Scientist: What surface does this 80-residue minibinder cover on its target, the chloroplastic ATP-dependent Clp protease proteolytic subunit 4 of Arabidopsis thaliana?

Target: SQTQESAIRGAESDVMGLLLRERIVFLGSSIDDFVADAIMSQLLLLDAKDPKKDIKLFINSPGGSLSATMAIYDVVQLVRADVSTIALGIAASTASIILGAGTKGKRFAMPNTRIMIHQPLGGASGQAIDVEIQAKEVMHNKNNVTSIIAGCTSRSFEQVLKDIDRDRYMSPIEAVEYGLIDGVIDGDSIIPLEPVPDRVKPRVNYEEISKDPMKFLTPEIPDDEIY

Starting binder: MANFDSFEDIESFIKRYLKRFGDDDSSVREILEKLLEIVEEVLEDDDDDDDDDERRDFLFQIMKVLAIYLLFKLFERKKH

Structure prediction before any mutation:
Amino acid sequence: SQTQESAIRGAESDVMGLLLRERIVFLGSSIDDFVADAIMSQLLLLDAKDPKKDIKLFINSPGGSLSATMAIYDVVQLVRADVSTIALGIAASTASIILGAGTKGKRFAMPNTRIMIHQPLGGASGQAIDVEIQAKEVMHNKNNVTSIIAGCTSRSFEQVLKDIDRDRYMSPIEAVEYGLIDGVIDGDSIIPLEPVPDRVKPRVNYEEISKDPMKFLTPEIPDDEIY
Amino acid sequence: MANFDSFEDIESFIKRYLKRFGDDDSSVREILEKLLEIVEEVLEDDDDDDDDDERRDFLFQIMKVLAIYLLFKLFERKKH
């Protein structure tokens, strides 16, 4: 067990070193203070090493603590290097805030990513005074999240407030249309970043491509995308 | 889907990458070969120790991002 644990720790270190060599930071879990500290430290380290080269922040996260998320958000905004965000698997709840916080023009998602925006989760219970205090904090958080999403998407505060009232799942193409990200990565191209007409929602069959990424990297659009 | 839902999915992808492109960068090759050995040991270990599940999950996530990193490097190669 200790020998196996040591080998796993060695592999983790080797992979982390390779990721950092390539200026890649991975947010691959739910967001808590420990994860946020690690992400912030890596962003700050890469920025200090070279503030002119892009940092790539990959996101596969269901979200988590709003305060931890806001700490990451602040560092993403603080660093001098552009931060390209790339979502895969899931970018939900507070993680979608981090996804949208990337440098405009450099925010992407893999084709089968699930993206979800919603108001901050919160409940209030207990004595009446405790409920009132908790409700004010929930409203503050809702307004703050709404403002950030409005800035990321270039949509009005009022529109975004309405949009996050309930959970809103989006395909990557829908997220481009909403302004949360700038493109979708596929085998031959990145979907353009320009606002698309209301009627641009092409059907892309990701099922066969998703099972074999090497098929996704062959020279042509895979046949199963056409069908 | 290219979800990389299991160690087996990632292992298969990395093996195919090494077969086609493993000679392009010797430092990446060495890391991938080490990771394949560890993945094979993890897959053969029937130890149901709950403490190891968190480390397996973390290793899985890192290897998933590594697989996506390799995908992007292949994509960049094709664009040039």

Colleague: It covers a helical stretch near the target's N-terminus, where A11, V15, L18 and L19 lie among charged residues, and a neighboring sheet bearing I24, F26, F58 and L88. Binder helices 2 and 3 make most of the contact. Every structure and binding change here is computed, with no measurement to confirm it.

Scientist: Binder L71, in helix 3, has no lasting contact with the target. Is L71→F likely to hurt the interaction?

Colleague: No, predicted binding stays about the same. The ring reaches target I185, S189 and I190, but the binder docks differently, with no net benefit. The starting design remains the current lead.

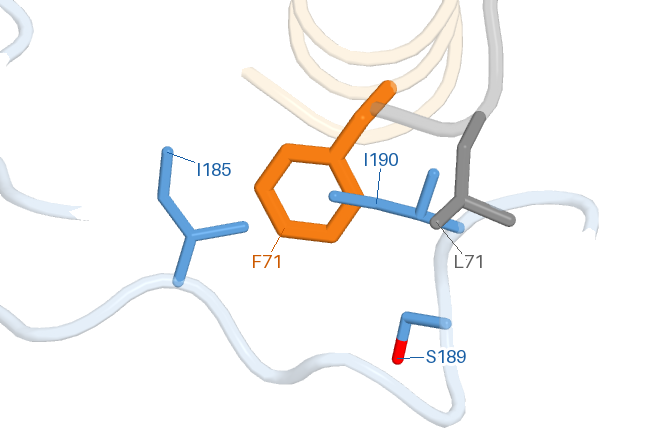
L71→F near target I185, S189 and I190, with the old side chain gray, the new one orange and target residues blue. Throughout, dashed lines are the polar contacts of just the one model drawn; the description keeps to bonds found in a majority of the models.

Scientist: Binder S27, in helix 2, hydrogen-bonds to target R21. Does S27→E strengthen or weaken the complex?

Colleague: It strengthens it greatly in the prediction, and this mutant becomes the current lead. E27 itself sits near target E22, an unfavorable pairing of charges. The gain may come from the shifted pose: binder E30 forms a salt bridge with target R21, and binder I31 and K34 rest against target E22 and L18, although K34 loses its salt bridge to target D14.

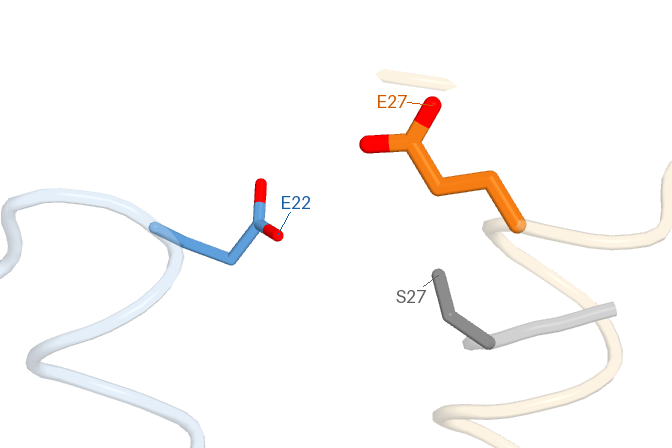
S27→E beside target E22.

Scientist: Binder I38, in helix 2, lies against target A11, D14 and V15. How does I38→T stack up against the current lead?

Colleague: Behind it in predicted binding. Threonine keeps only A11. Being smaller and polar, it probably covers this largely nonpolar patch less well.

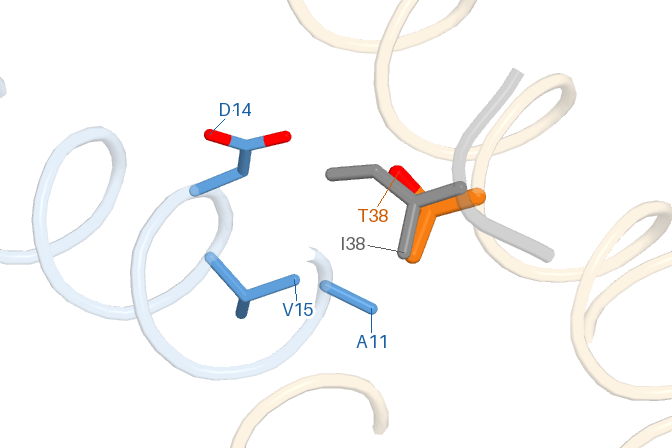
I38→T with target A11, D14 and V15.

Scientist: Binder F21, in helix 1, makes no consistent target contact. Is F21→P a good or bad idea?

Colleague: A bad one; predicted binding drops sharply. Proline makes no lasting contact either, yet binder E30 and I31 lose their hold on target R21 and E22. Proline lacks the backbone hydrogen a helix needs, so it may distort the fold supporting the interface.

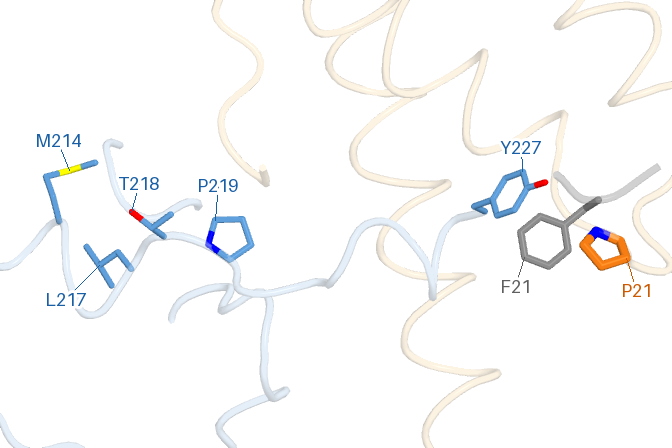
F21→P with target M214, L217, T218, P219 and Y227.

Scientist: In helix 3, binder Y69 hydrogen-bonds to target E22 and nestles against E22, I24 and K56, while binder E76 has no regular partner. What's the likely effect of Y69→K with E76→L?

Colleague: Likely a large loss in binding. The prediction finds no reliable placement for the binder, so there are no new contacts to read. I suspect the missing tyrosine, but the two mutations aren't separated.

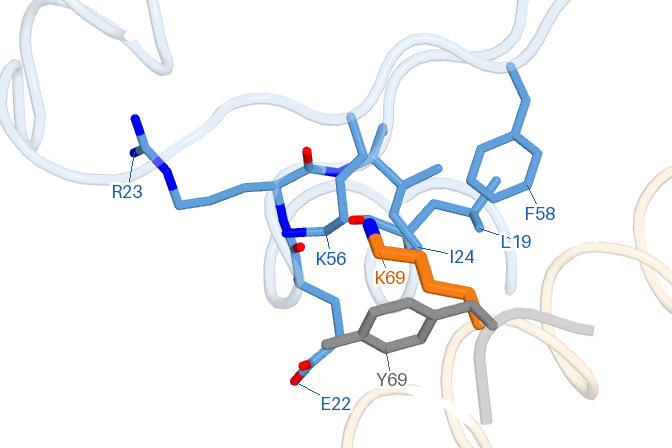
Y69→K, overlaid on the earlier pose, with target E22, I24, K56 and F58.

Scientist: Binder Q61, in helix 3, touches target F26 and hydrogen-bonds to N60; binder K78 has no stable contact. Would swapping the current lead for Q61→M with K78→N improve our hit?

Colleague: No, it's predicted to be a lateral change, so the current lead stays. M61 keeps F26 but loses the hydrogen bond, and N78 finds no partner. That bond may be dispensable, or nonpolar packing may compensate.

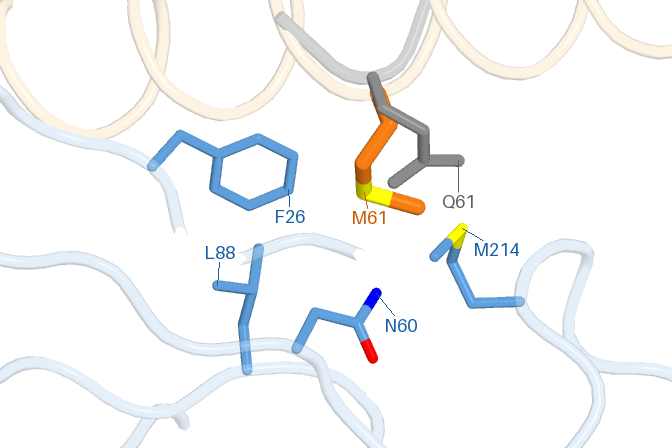
Q61→M with target F26, N60 and L88.

Scientist: Back to binder Y69, on target E22, I24 and K56, and the unpartnered binder E76. Is Y69→K with E76→Q likely to hurt?

Colleague: Yes, it likely hurts badly, again leaving no trustworthy pose. The same result with leucine or glutamine at 76 points toward Y69→K, though both mutants also lose E76. Lysine could pair with target E22, but it lacks the ring's flat surface and might be repelled by target K56.

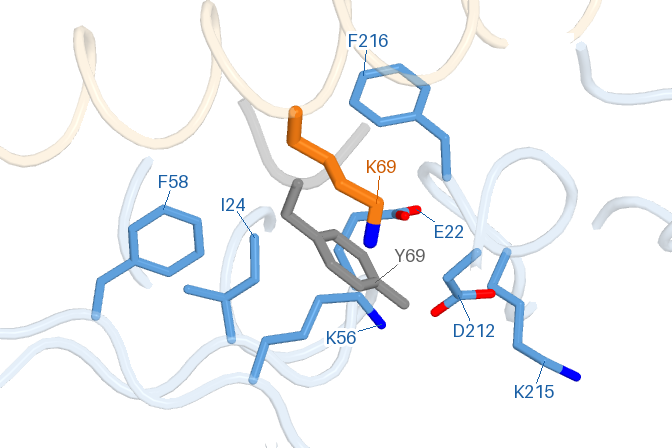
Y69→K with target E22, I24, K56 and F58.

Scientist: In helix 3, binder I68 contacts target M110, and binder F72 contacts target I185. Do I68→V and F72→M together strengthen or weaken the complex?

Colleague: They're predicted to strengthen it, and both carry into the new current lead. V68 adds target F58, and M72 adds target I86. Binder K64, Y69 and L74 also reach target L88, F58 and I190, respectively. A smaller side chain and a more flexible one may let the helix settle against the sheet, though neither can take the credit alone.

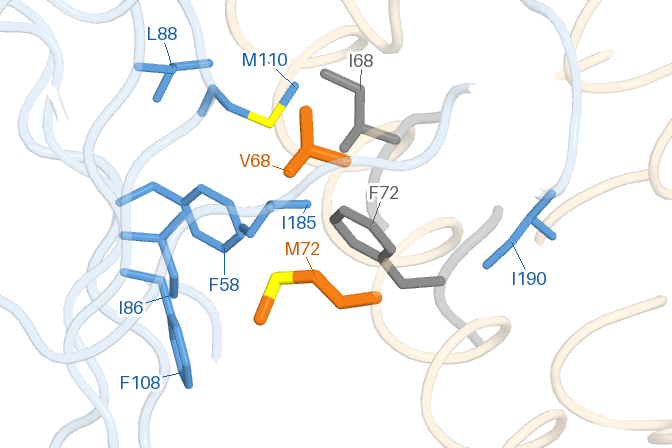
I68→V and F72→M with target F58, I86, M110 and I185.

Scientist: Binder E41, in helix 2, grazes target A7, and binder F75, in helix 3, rests on target I190. How does E41→W with F75→H compare with the current lead?

Colleague: It falls behind in the prediction. W41 lies against target A7 and I8, but H75 leaves I190 and only brushes target D186. Binder I62 and M63 also lose target V15. The polar histidine may suit I190 poorly, or the bulky tryptophan may displace the helices.

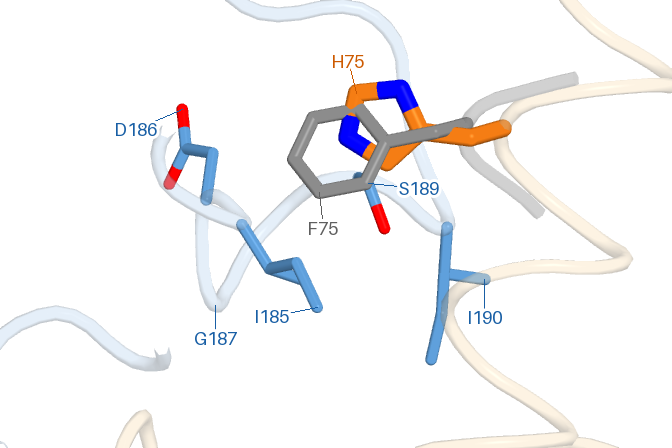
F75→H with target I185, D186 and I190.

Scientist: In helix 3, binder D52 touches target I8. Binder R55 touches target I8 and the like-charged R9, and forms a salt bridge with E12. Is D52→N with R55→G a good or bad idea?

Colleague: Bad; modelled binding drops. N52 hydrogen-bonds to target Q4, but G55 scarcely reaches I8 or E12, and binder E30 loses target R21. Glycine removes the salt bridge and can loosen a helix, which plausibly outweighs the new bond.

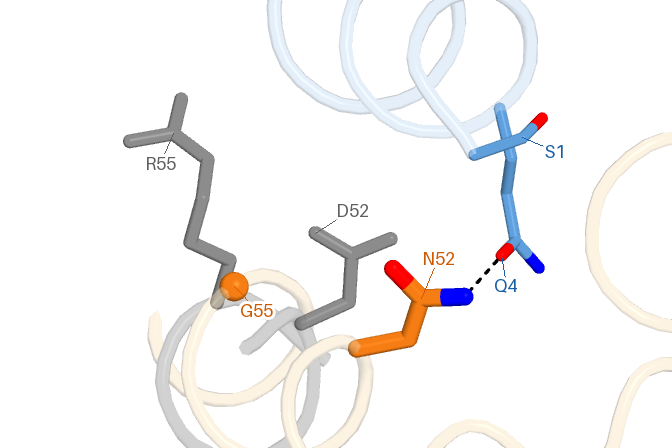
D52→N and R55→G with target S1 and Q4.

Scientist: Binder R16, in helix 1, leans on target V196, and binder Q61 still meets target F26 and N60. What's the likely effect of R16→Y with Q61→E?

Colleague: Likely a steep loss in binding. Y16 has no lasting contact, and E61 keeps the N60 hydrogen bond but loses F26. Since methionine kept F26 and was tolerated, that packing may matter more than the bond, with a charge unwelcome beside the ring. R16→Y could equally be responsible.

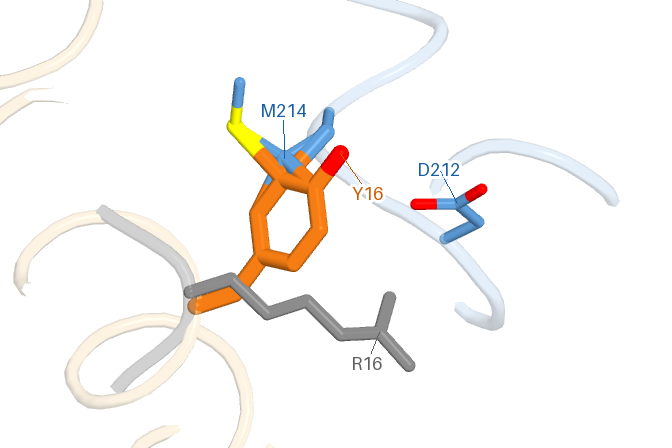
R16→Y with target D212 and M214.

Scientist: In helix 3, binder L59 sits against target A11 and E12, and binder L66 against target L18 and L19. Would L59→Q with L66→T improve our hit?

Colleague: No, it's a major predicted setback. Q59 hydrogen-bonds to E12 but gives up the packing, while T66 only skims target V15 and L19. One polar bond probably can't replace the nonpolar cover the leucines provide.

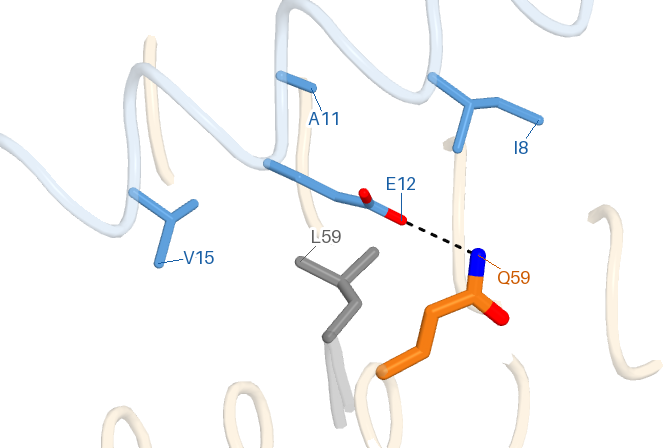
L59→Q with target I8, A11, E12 and V15.

Scientist: Binder A2, in a loop, brushes target M110, and binder F75 still rests on target I190. Is A2→V with F75→I likely to hurt?

Colleague: No, it should actually help, by the prediction, and this mutant becomes the current lead. V2 still only brushes M110, I75 keeps I190, and binder D45 gains contact with target Q4 as the pose adjusts. Such similar contacts don't really explain the gain, but position 75 apparently needs no aromatic ring.

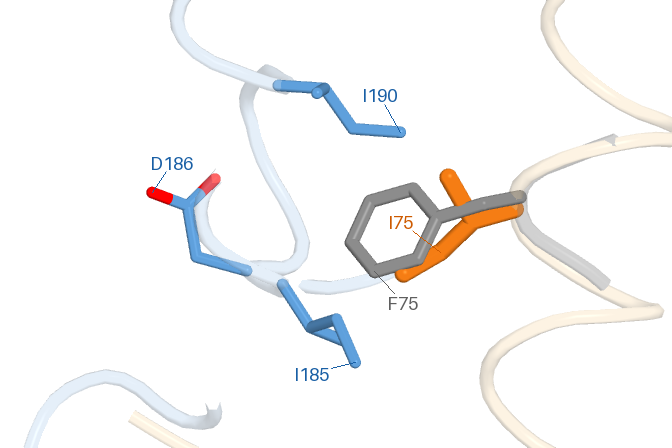
F75→I with target I185, D186 and I190.

Scientist: Binder I31, in helix 2, lies against target E22, and binder L59 against target A11 and E12. Does I31→G with L59→M strengthen or weaken the complex?

Colleague: It's predicted to weaken it. G31 makes only glancing contact with target L18 and R21, and M59 moves to target V15. Binder K34 regains its salt bridge to target D14 but loses L18. Glycine may cost both packing and helix stability, though methionine could contribute too.

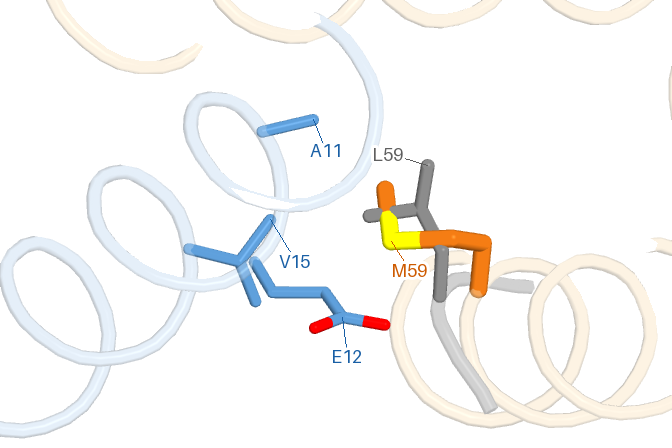
L59→M with target A11, E12 and V15.

Scientist: And how does L59→M alone, replacing that leucine on target A11 and E12, stack up?

Colleague: Behind the current lead in predicted binding. M59 keeps both partners and adds target V15, but binder M63 loses V15 and binder V65 loses target L19. The longer side chain may disturb its neighbors' packing, so the previous loss needn't be glycine's alone.

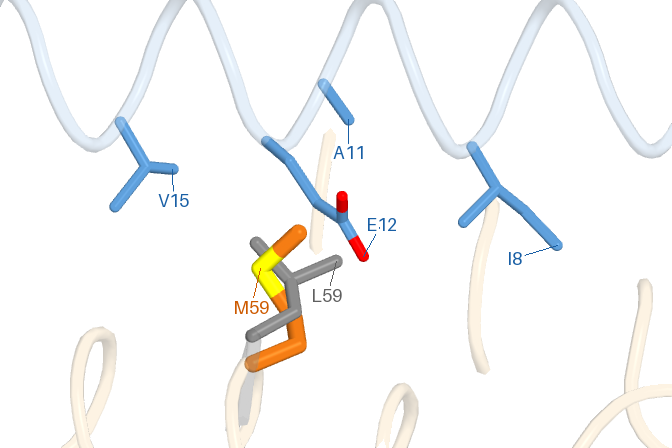
L59→M with target I8, A11, E12 and V15.

Scientist: Which design comes out best overall?

Colleague: The one carrying A2→V, S27→E, I68→V, F72→M and F75→I. Its predicted binding is far better than the starting design's, with a confidently modelled interface.

Final binder: MVNFDSFEDIESFIKRYLKRFGDDDSEVREILEKLLEIVEEVLEDDDDDDDDDERRDFLFQIMKVLAVYLLMKLIERKKH

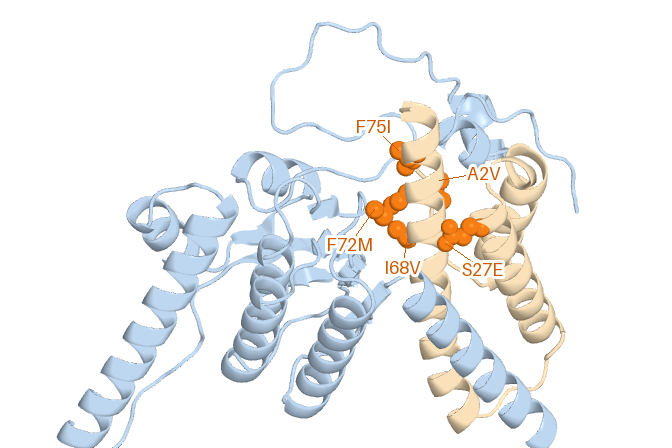
The whole final complex, with the target pale blue, the binder pale orange and side chains that differ from the start as orange spheres.

Scientist: So what does this target want from a binder?

Colleague: The predictions favor nonpolar cover along the target's helical stretch, from binder I31, I38, L59, I62 and L66. Binder V65, V68 and M72 continue it across the sheet, and I75 meets target I190. They favor tyrosine at binder 69 against target E22 and I24, while 61 tolerates glutamine or methionine beside target F26. Around that core, they favor glutamate at binder 27 and salt bridges from binder E30 to target R21 and binder R55 to target E12.

They disfavor proline at binder 21, threonine at 38 and methionine at 59. With less certainty, because those mutations came in pairs, they also disfavor lysine at 69, glutamate at 61, glycine in the contacting helices, and polar residues at 59, 66 or 75.